Shaping a nanobody against polyhydroxyalkanoic acid synthase

Our target is a betaproteobacterial polyhydroxyalkanoic acid synthase, or possibly one domain of it: MSIQIRHSHNKSQEEARKLAEQVAEQMKNEFAMEYRWDGDVLNFQRPGVSGQLMLPPGEVVMDVKLGFLLSAMKPRIEGEVRKFLTQQFG

Our starting binder is this nanobody: EVQLVESGGGLVQPGGSLRLSCAASDYTDSIASTGWYRQAPGKGREFVAAIHSDGSTNYADSVKGRFTISRDNSKNTVYLQMNSLRAEDTAVYYCAAVVDGRGIRIYWGQGTQVTVSS

Co-folded model of the target and the binder:
Amino acid sequence: MSIQIRHSHNKSQEEARKLAEQVAEQMKNEFAMEYRWDGDVLNFQRPGVSGQLMLPPGEVVMDVKLGFLLSAMKPRIEGEVRKFLTQQFG
Amino acid sequence: EVQLVESGGGLVQPGGSLRLSCAASDYTDSIASTGWYRQAPGKGREFVAAIHSDGSTNYADSVKGRFTISRDNSKNTVYLQMNSLRAEDTAVYYCAAVVDGRGIRIYWGQGTQVTVSS
């Protein structure tokens, strides 16, 4: 089960990376996510959830894979992710 | 805040059975799904089974056919019936609940030990 969201922004690449780190820290604190950068790709995971946040020029792309426990919540998680990206990246 | 209380763990011989219970309390929001994870010494926490609000279920391949998850809505309790237990089923079993309220939250119980040994 997966969710993919593309969100456009007008931030510089440097600022987009800073905001992505803030997103990752909030997910770590709220959902006990581990995260790691691999180049400009931010990988995150916890039991039942994994994914990537990617930073193409002018966009943030988020790909989330849900395990069985969270599979029924896909529409709600997608909505929360879209809301969060809008709040951070504008 | 949701509180989850696991019970029913213990020591059992190979081929035996146990039934784990997970009672949920202190919640005002809907529980969307309840499931079981387990963690053996030196390993990560692995998925075992889940039951969703629509009654559908999922199982890890390693337990399919041997374990059955079920729910008693009158008691807000989810059960994991574990049959044909094997030594590799030895682990701490954790109940987890997904709650949809001011956001999506996952709550975890404290765990109950299951030991399969002759």

The site is a helical, mostly hydrophobic stretch of the target, from F68 to I77, with R46 on a nearby strand. The nanobody's CDR2 lies against target F68 and A72, its CDR3 reaches L69, L70, M73, R76, I77 and R46, and its framework also touches F68 and L69. Numbering is sequential along each chain and follows no antibody scheme.

Nothing here has been measured: every structure and outcome comes from a prediction model. All substitutions are in the binder, and each variant is compared with its parent, the best design so far.

We begin in CDR2 with A50G, at an alanine that packs on target L69. If this substitution goes ahead, the parent is predicted to be outperformed, so G50 is carried forward. The glycine only grazes target F68 and L69, but binder S33 and F47 now pack on L69, and S33 hydrogen-bonds to its backbone. Losing a methyl group probably lets the leucine settle in among these neighbors.

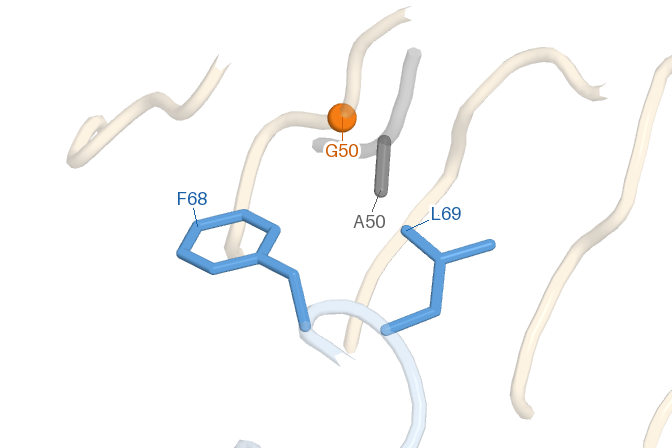
A50G beside target F68 and L69, with the old side chain gray, the new one orange and target residues blue, as in every close-up. Dashes in these pictures mark polar contacts in a single prediction; the discussion ignores those that don't recur across predictions.

S33T alters that same CDR1 serine, with its packing and hydrogen bond at target L69. In this model, it appears to leave the binder far worse at binding, and we keep the serine. No reliable pose emerges. Threonine retains the hydroxyl, so one guess is that its extra methyl has no room.

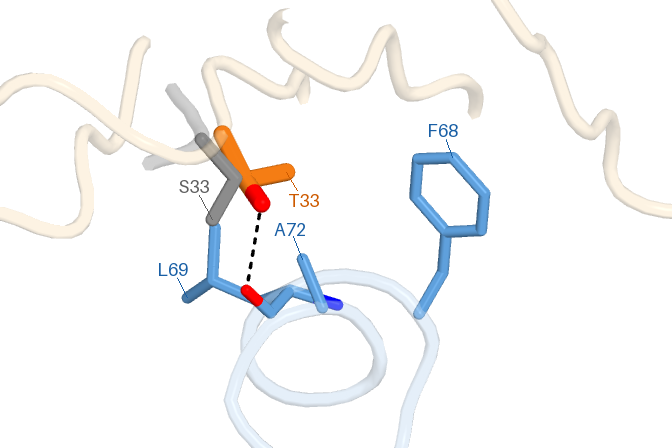
S33T with target F68, L69 and A72.

N58T replaces a CDR2 asparagine that rests against target F68. Modeling suggests that the binder loses affinity, and the parent stays. The model cannot place this variant with confidence, but a shorter, branched side chain may cover the aromatic ring less well.

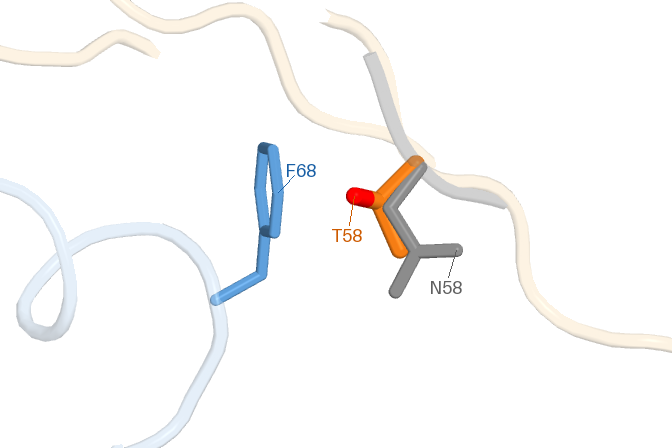
N58T laid onto the parent's pose, next to target F68.

Also in CDR2, we have H52Y. The histidine packs on target F68, S71 and A72, and hydrogen-bonds to S71 and the backbone of F68. Predicted binding is far worse than the parent's, so H52 remains. There is no dependable pose to inspect, though tyrosine is longer and presumably cannot reproduce the bonding geometry of the imidazole ring.

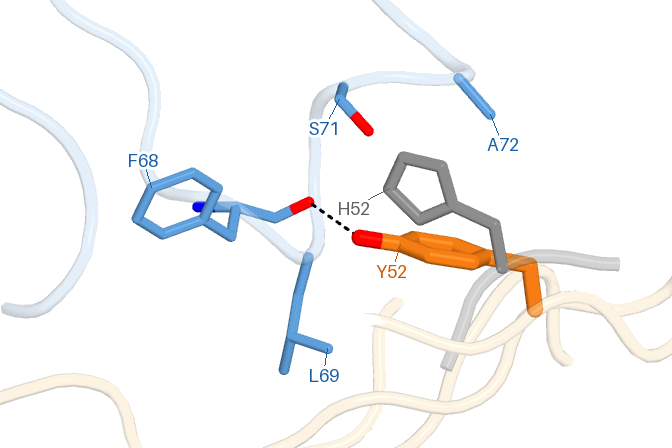
H52Y among target F68, L69, S71 and A72.

T57V swaps the hydroxyl for a methyl on a CDR2 residue that just brushes target F68. With this substitution, the parent is expected to be matched as a binder, and it keeps its place. Valine makes the same glancing contact, so polarity seems to matter little here.

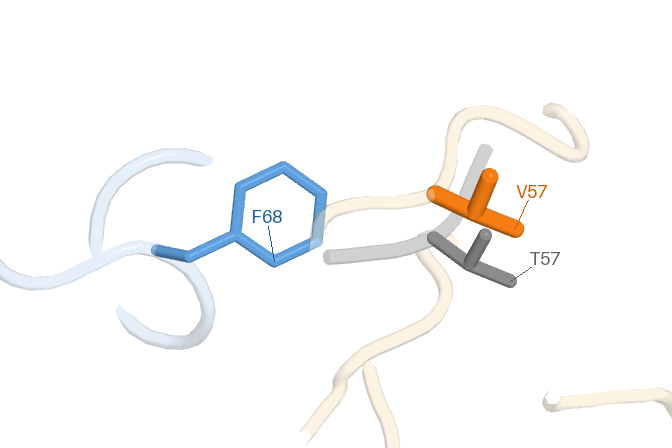
T57V near target F68.

Now take S33N with T34S in CDR1. S33 packs on target L69 and bonds to its backbone, while T34 hardly meets it. In this model, the pair appears to leave the binder far worse at binding, and neither is kept. With no trustworthy pose and two substitutions, we cannot assign the blame, although S33T also hints that position 33 has little room.

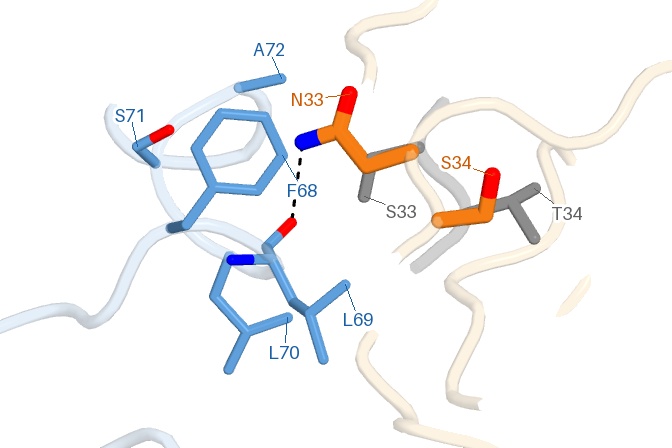
S33N and T34S alongside target residues F68 through A72.

S33A with G35D changes the same serine and a CDR1 glycine that lightly touches target L69. Modeling suggests a loss of affinity, so the parent stands. A33 still packs on L69 but has no hydrogen bond. D35 packs there and bonds to the backbone instead, while binder F47 loses its contact with the leucine. The relocated bond may not repay the cost of putting a charge beside a hydrophobic residue, but the two effects cannot be separated.

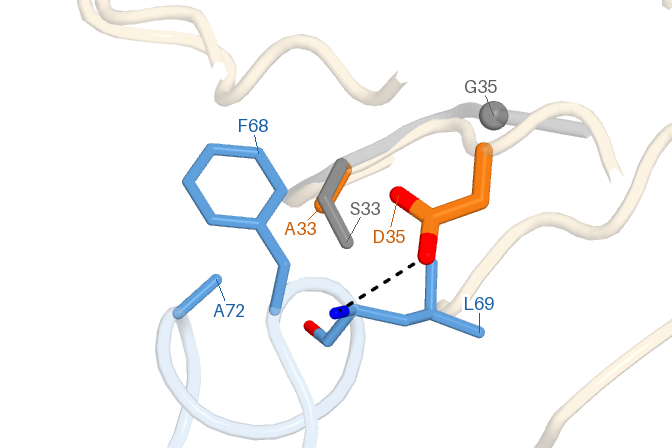
S33A and G35D with target F68, L69 and A72.

S56N enlarges a CDR2 serine at the fringe of target F68. Binding is predicted to be on par with the parent's, which we retain. The asparagine does pack on F68, but a polar contact at this edge apparently adds little.

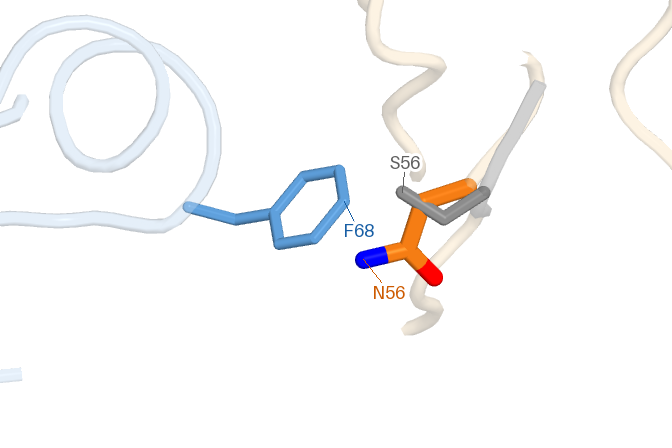
S56N beside target F68.

In CDR3, I106V trims an isoleucine that, in this parent, only skims target R46. If it goes ahead, the computed binding roughly matches the parent's, and I106 stays. Valine packs on target L70, so one modest contact seems simply to replace another.

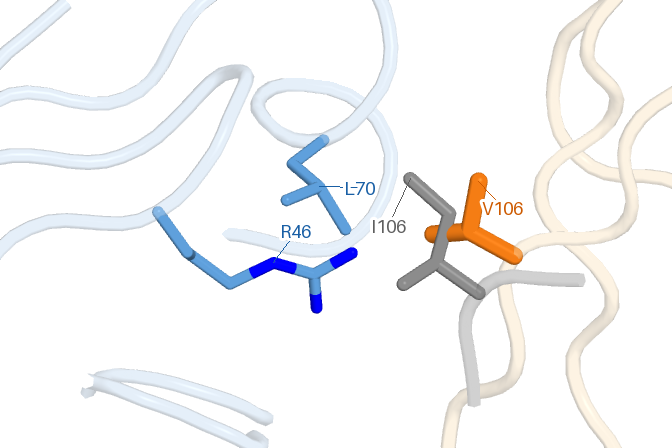
I106V with target R46 and L70.

D100Y replaces a CDR3 aspartate that packs on target M73 and forms a salt bridge with R76. In this model, the binder appears no better or worse at binding, and the parent is unchanged. Tyrosine packs on both M73 and R76. Either that compensates for the salt bridge, or the bridge is worth little.

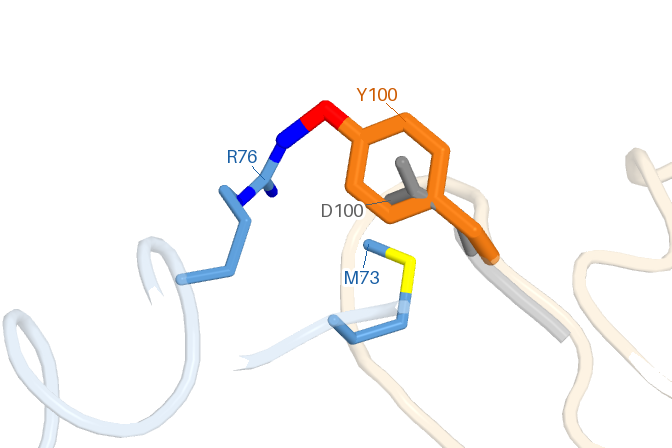
D100Y against target M73 and R76.

T57S with D100A shrinks both the threonine near target F68 and that salt-bridging aspartate. Modeling suggests that the binder retains its affinity, and we continue with the parent. S57 still grazes F68, and A100 packs only on M73. With nothing replacing it this time, the salt bridge looks dispensable, perhaps because water competes for both charges.

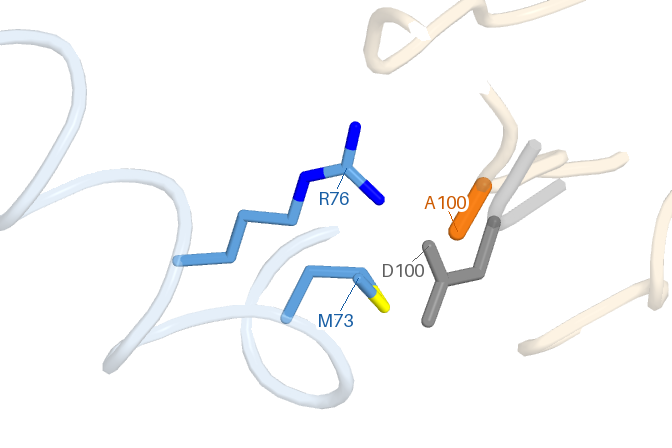
The D100A substitution with target M73 and R76.

Further along CDR3 come R102D and G103A. The arginine has no consistent target contact, and the glycine lies just within reach of target R76. Predicted binding is better than the parent's, so both are carried forward. D102 makes a backbone hydrogen bond with R76, while A103 remains a marginal contact. Removing a positive charge near R76 could help, as could stiffening the loop with alanine; this variant cannot tell us which.

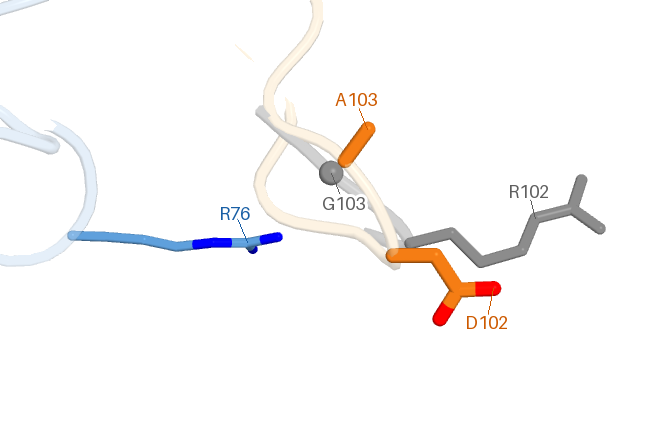
R102D and G103A near target R76.

Back in CDR1, G35R puts a long, charged side chain on the glycine bordering target L69. If this goes ahead, the parent is predicted to be by far the better binder, so G35 stays. The model finds no convincing pose. Together with the variant carrying D35, this suggests that the space beside L69 tolerates bulk or charge poorly.

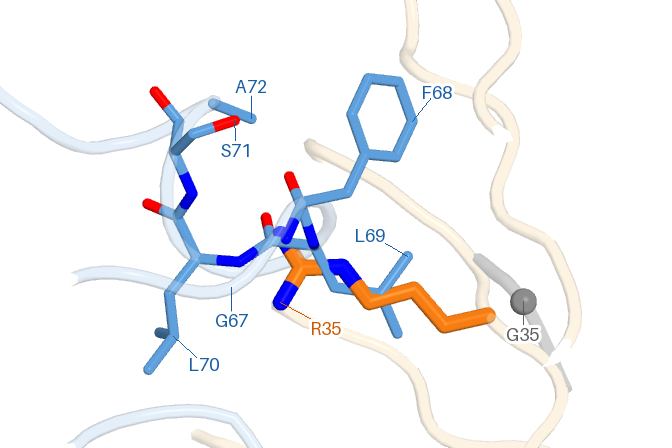
G35R laid onto the parent's pose, with target residues G67 through A72.

D102E lengthens the aspartate that has the backbone hydrogen bond with target R76. In this model, it appears to leave binding about the same, and we keep D102. Glutamate preserves the bond, as we might expect if side-chain length plays little part.

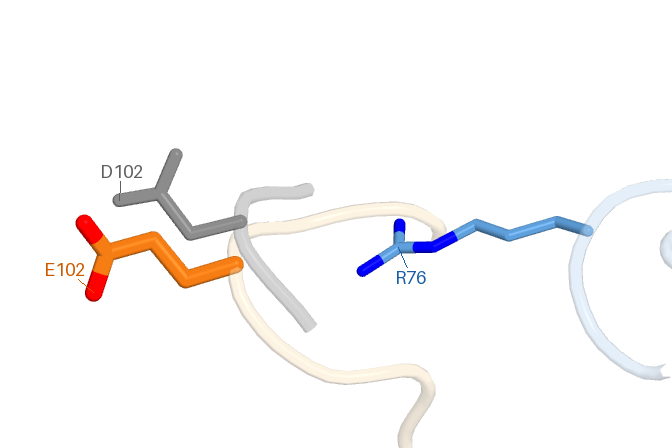
D102E next to target R76.

I104F changes a CDR3 isoleucine that packs on target M73, R76 and I77. Modeling suggests that affinity holds steady, and the parent remains. Phenylalanine packs on target F31, I77 and E80 and makes a backbone hydrogen bond with R46. Binder D100 gains a backbone bond with R76, and A103 now packs on M73. However, binder A32 and D100 lose M73, and F47 loses L69. The gains and losses seem to cancel.

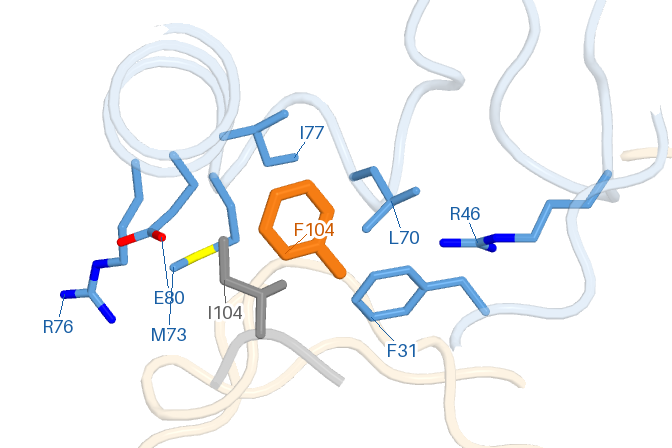
I104F among target F31, R46, L70, M73, R76, I77 and E80.

I106W returns to the isoleucine that, in the current parent, packs on target L70. Binding is predicted to be better than the parent's, and W106 is carried forward. Tryptophan packs on target R46, G48, L69 and L70. Binder H52 also gains packing on S71, although F47 loses L69. The broad indole probably spans the gap between the target's helix and strand, which isoleucine and valine cover only in part.

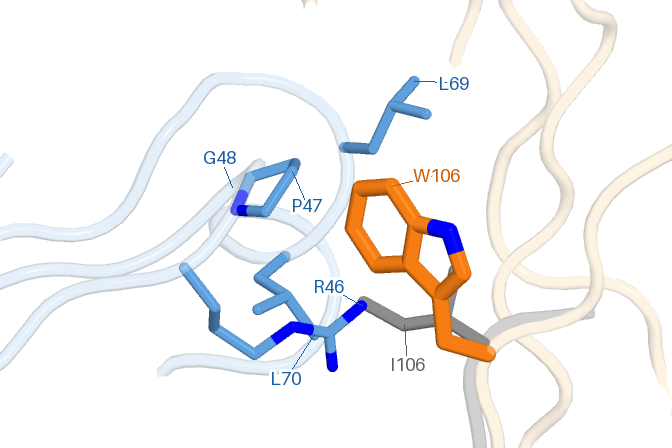
I106W with target R46, P47, G48, L69 and L70.

S56E with N58D brings negative charge to CDR2, where the serine grazes target F68 and the asparagine packs on it. With this pair, the parent is expected to be matched, and it stays. Both new residues pack on F68. Aspartate has nearly the shape of asparagine, whereas threonine does not, so shape may count for more than charge at position 58.

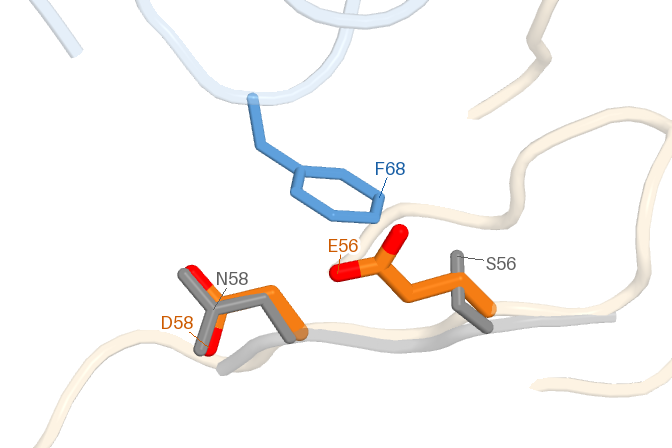
S56E and N58D around target F68.

D102R restores the original arginine in place of the aspartate with the backbone bond to target R76. In this model, the binder appears no better or worse at binding, so D102 remains. The bond survives the charge reversal. That points toward G103A as the source of the earlier paired gain, though it is never tested alone and the parent has since acquired W106.

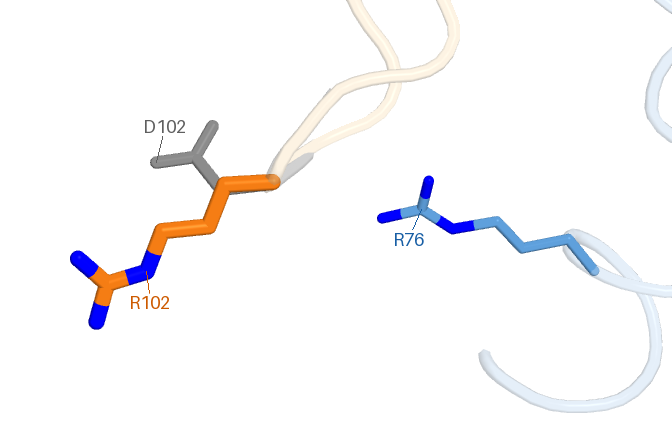
D102R beside target R76.

The best design overall therefore carries A50G, R102D, G103A and I106W. It is predicted to bind far better than the starting nanobody, with moderate confidence in the modeled interface. Here is its sequence: EVQLVESGGGLVQPGGSLRLSCAASDYTDSIASTGWYRQAPGKGREFVAGIHSDGSTNYADSVKGRFTISRDNSKNTVYLQMNSLRAEDTAVYYCAAVVDGDAIRWYWGQGTQVTVSS

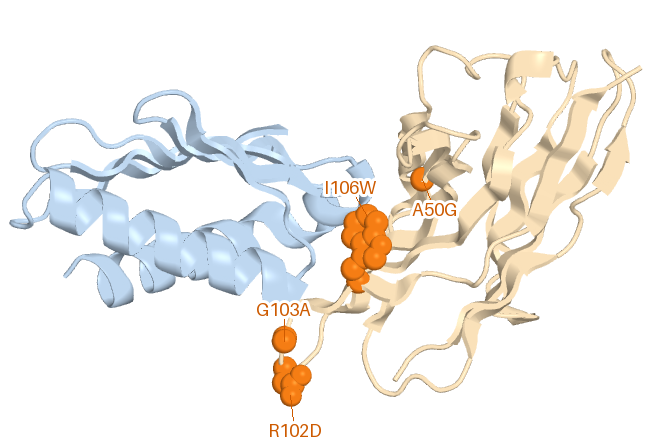
The whole final complex, with the target pale blue, the binder pale orange and side chains that differ from the start as orange spheres.

So what does this target want? The predictions favor a close fit around its F68 and L69. On the binder, that means glycine at 50 and 35 to leave room, serine at 33 for the backbone of L69, and histidine at 52 for S71 and the backbone of F68. Binder F47 and an asparagine-shaped residue at 58 cover the F68 ring, while V98 packs on L69 and L70.

In CDR3, they favor a large aromatic at 106, reaching from those leucines to target R46 and G48, with framework Y37 and W108 lying against target P47. Position 104 suits a hydrophobic side chain near target I77, and alanine is worth keeping at 103. Positions 56, 57, 100 and 102 accept the side chains tried, and charge pairing with target R76 shows no clear benefit. What the predictions warn against is enlarging 33 or 52, putting threonine at 58, or crowding target L69 with a charged residue at 35.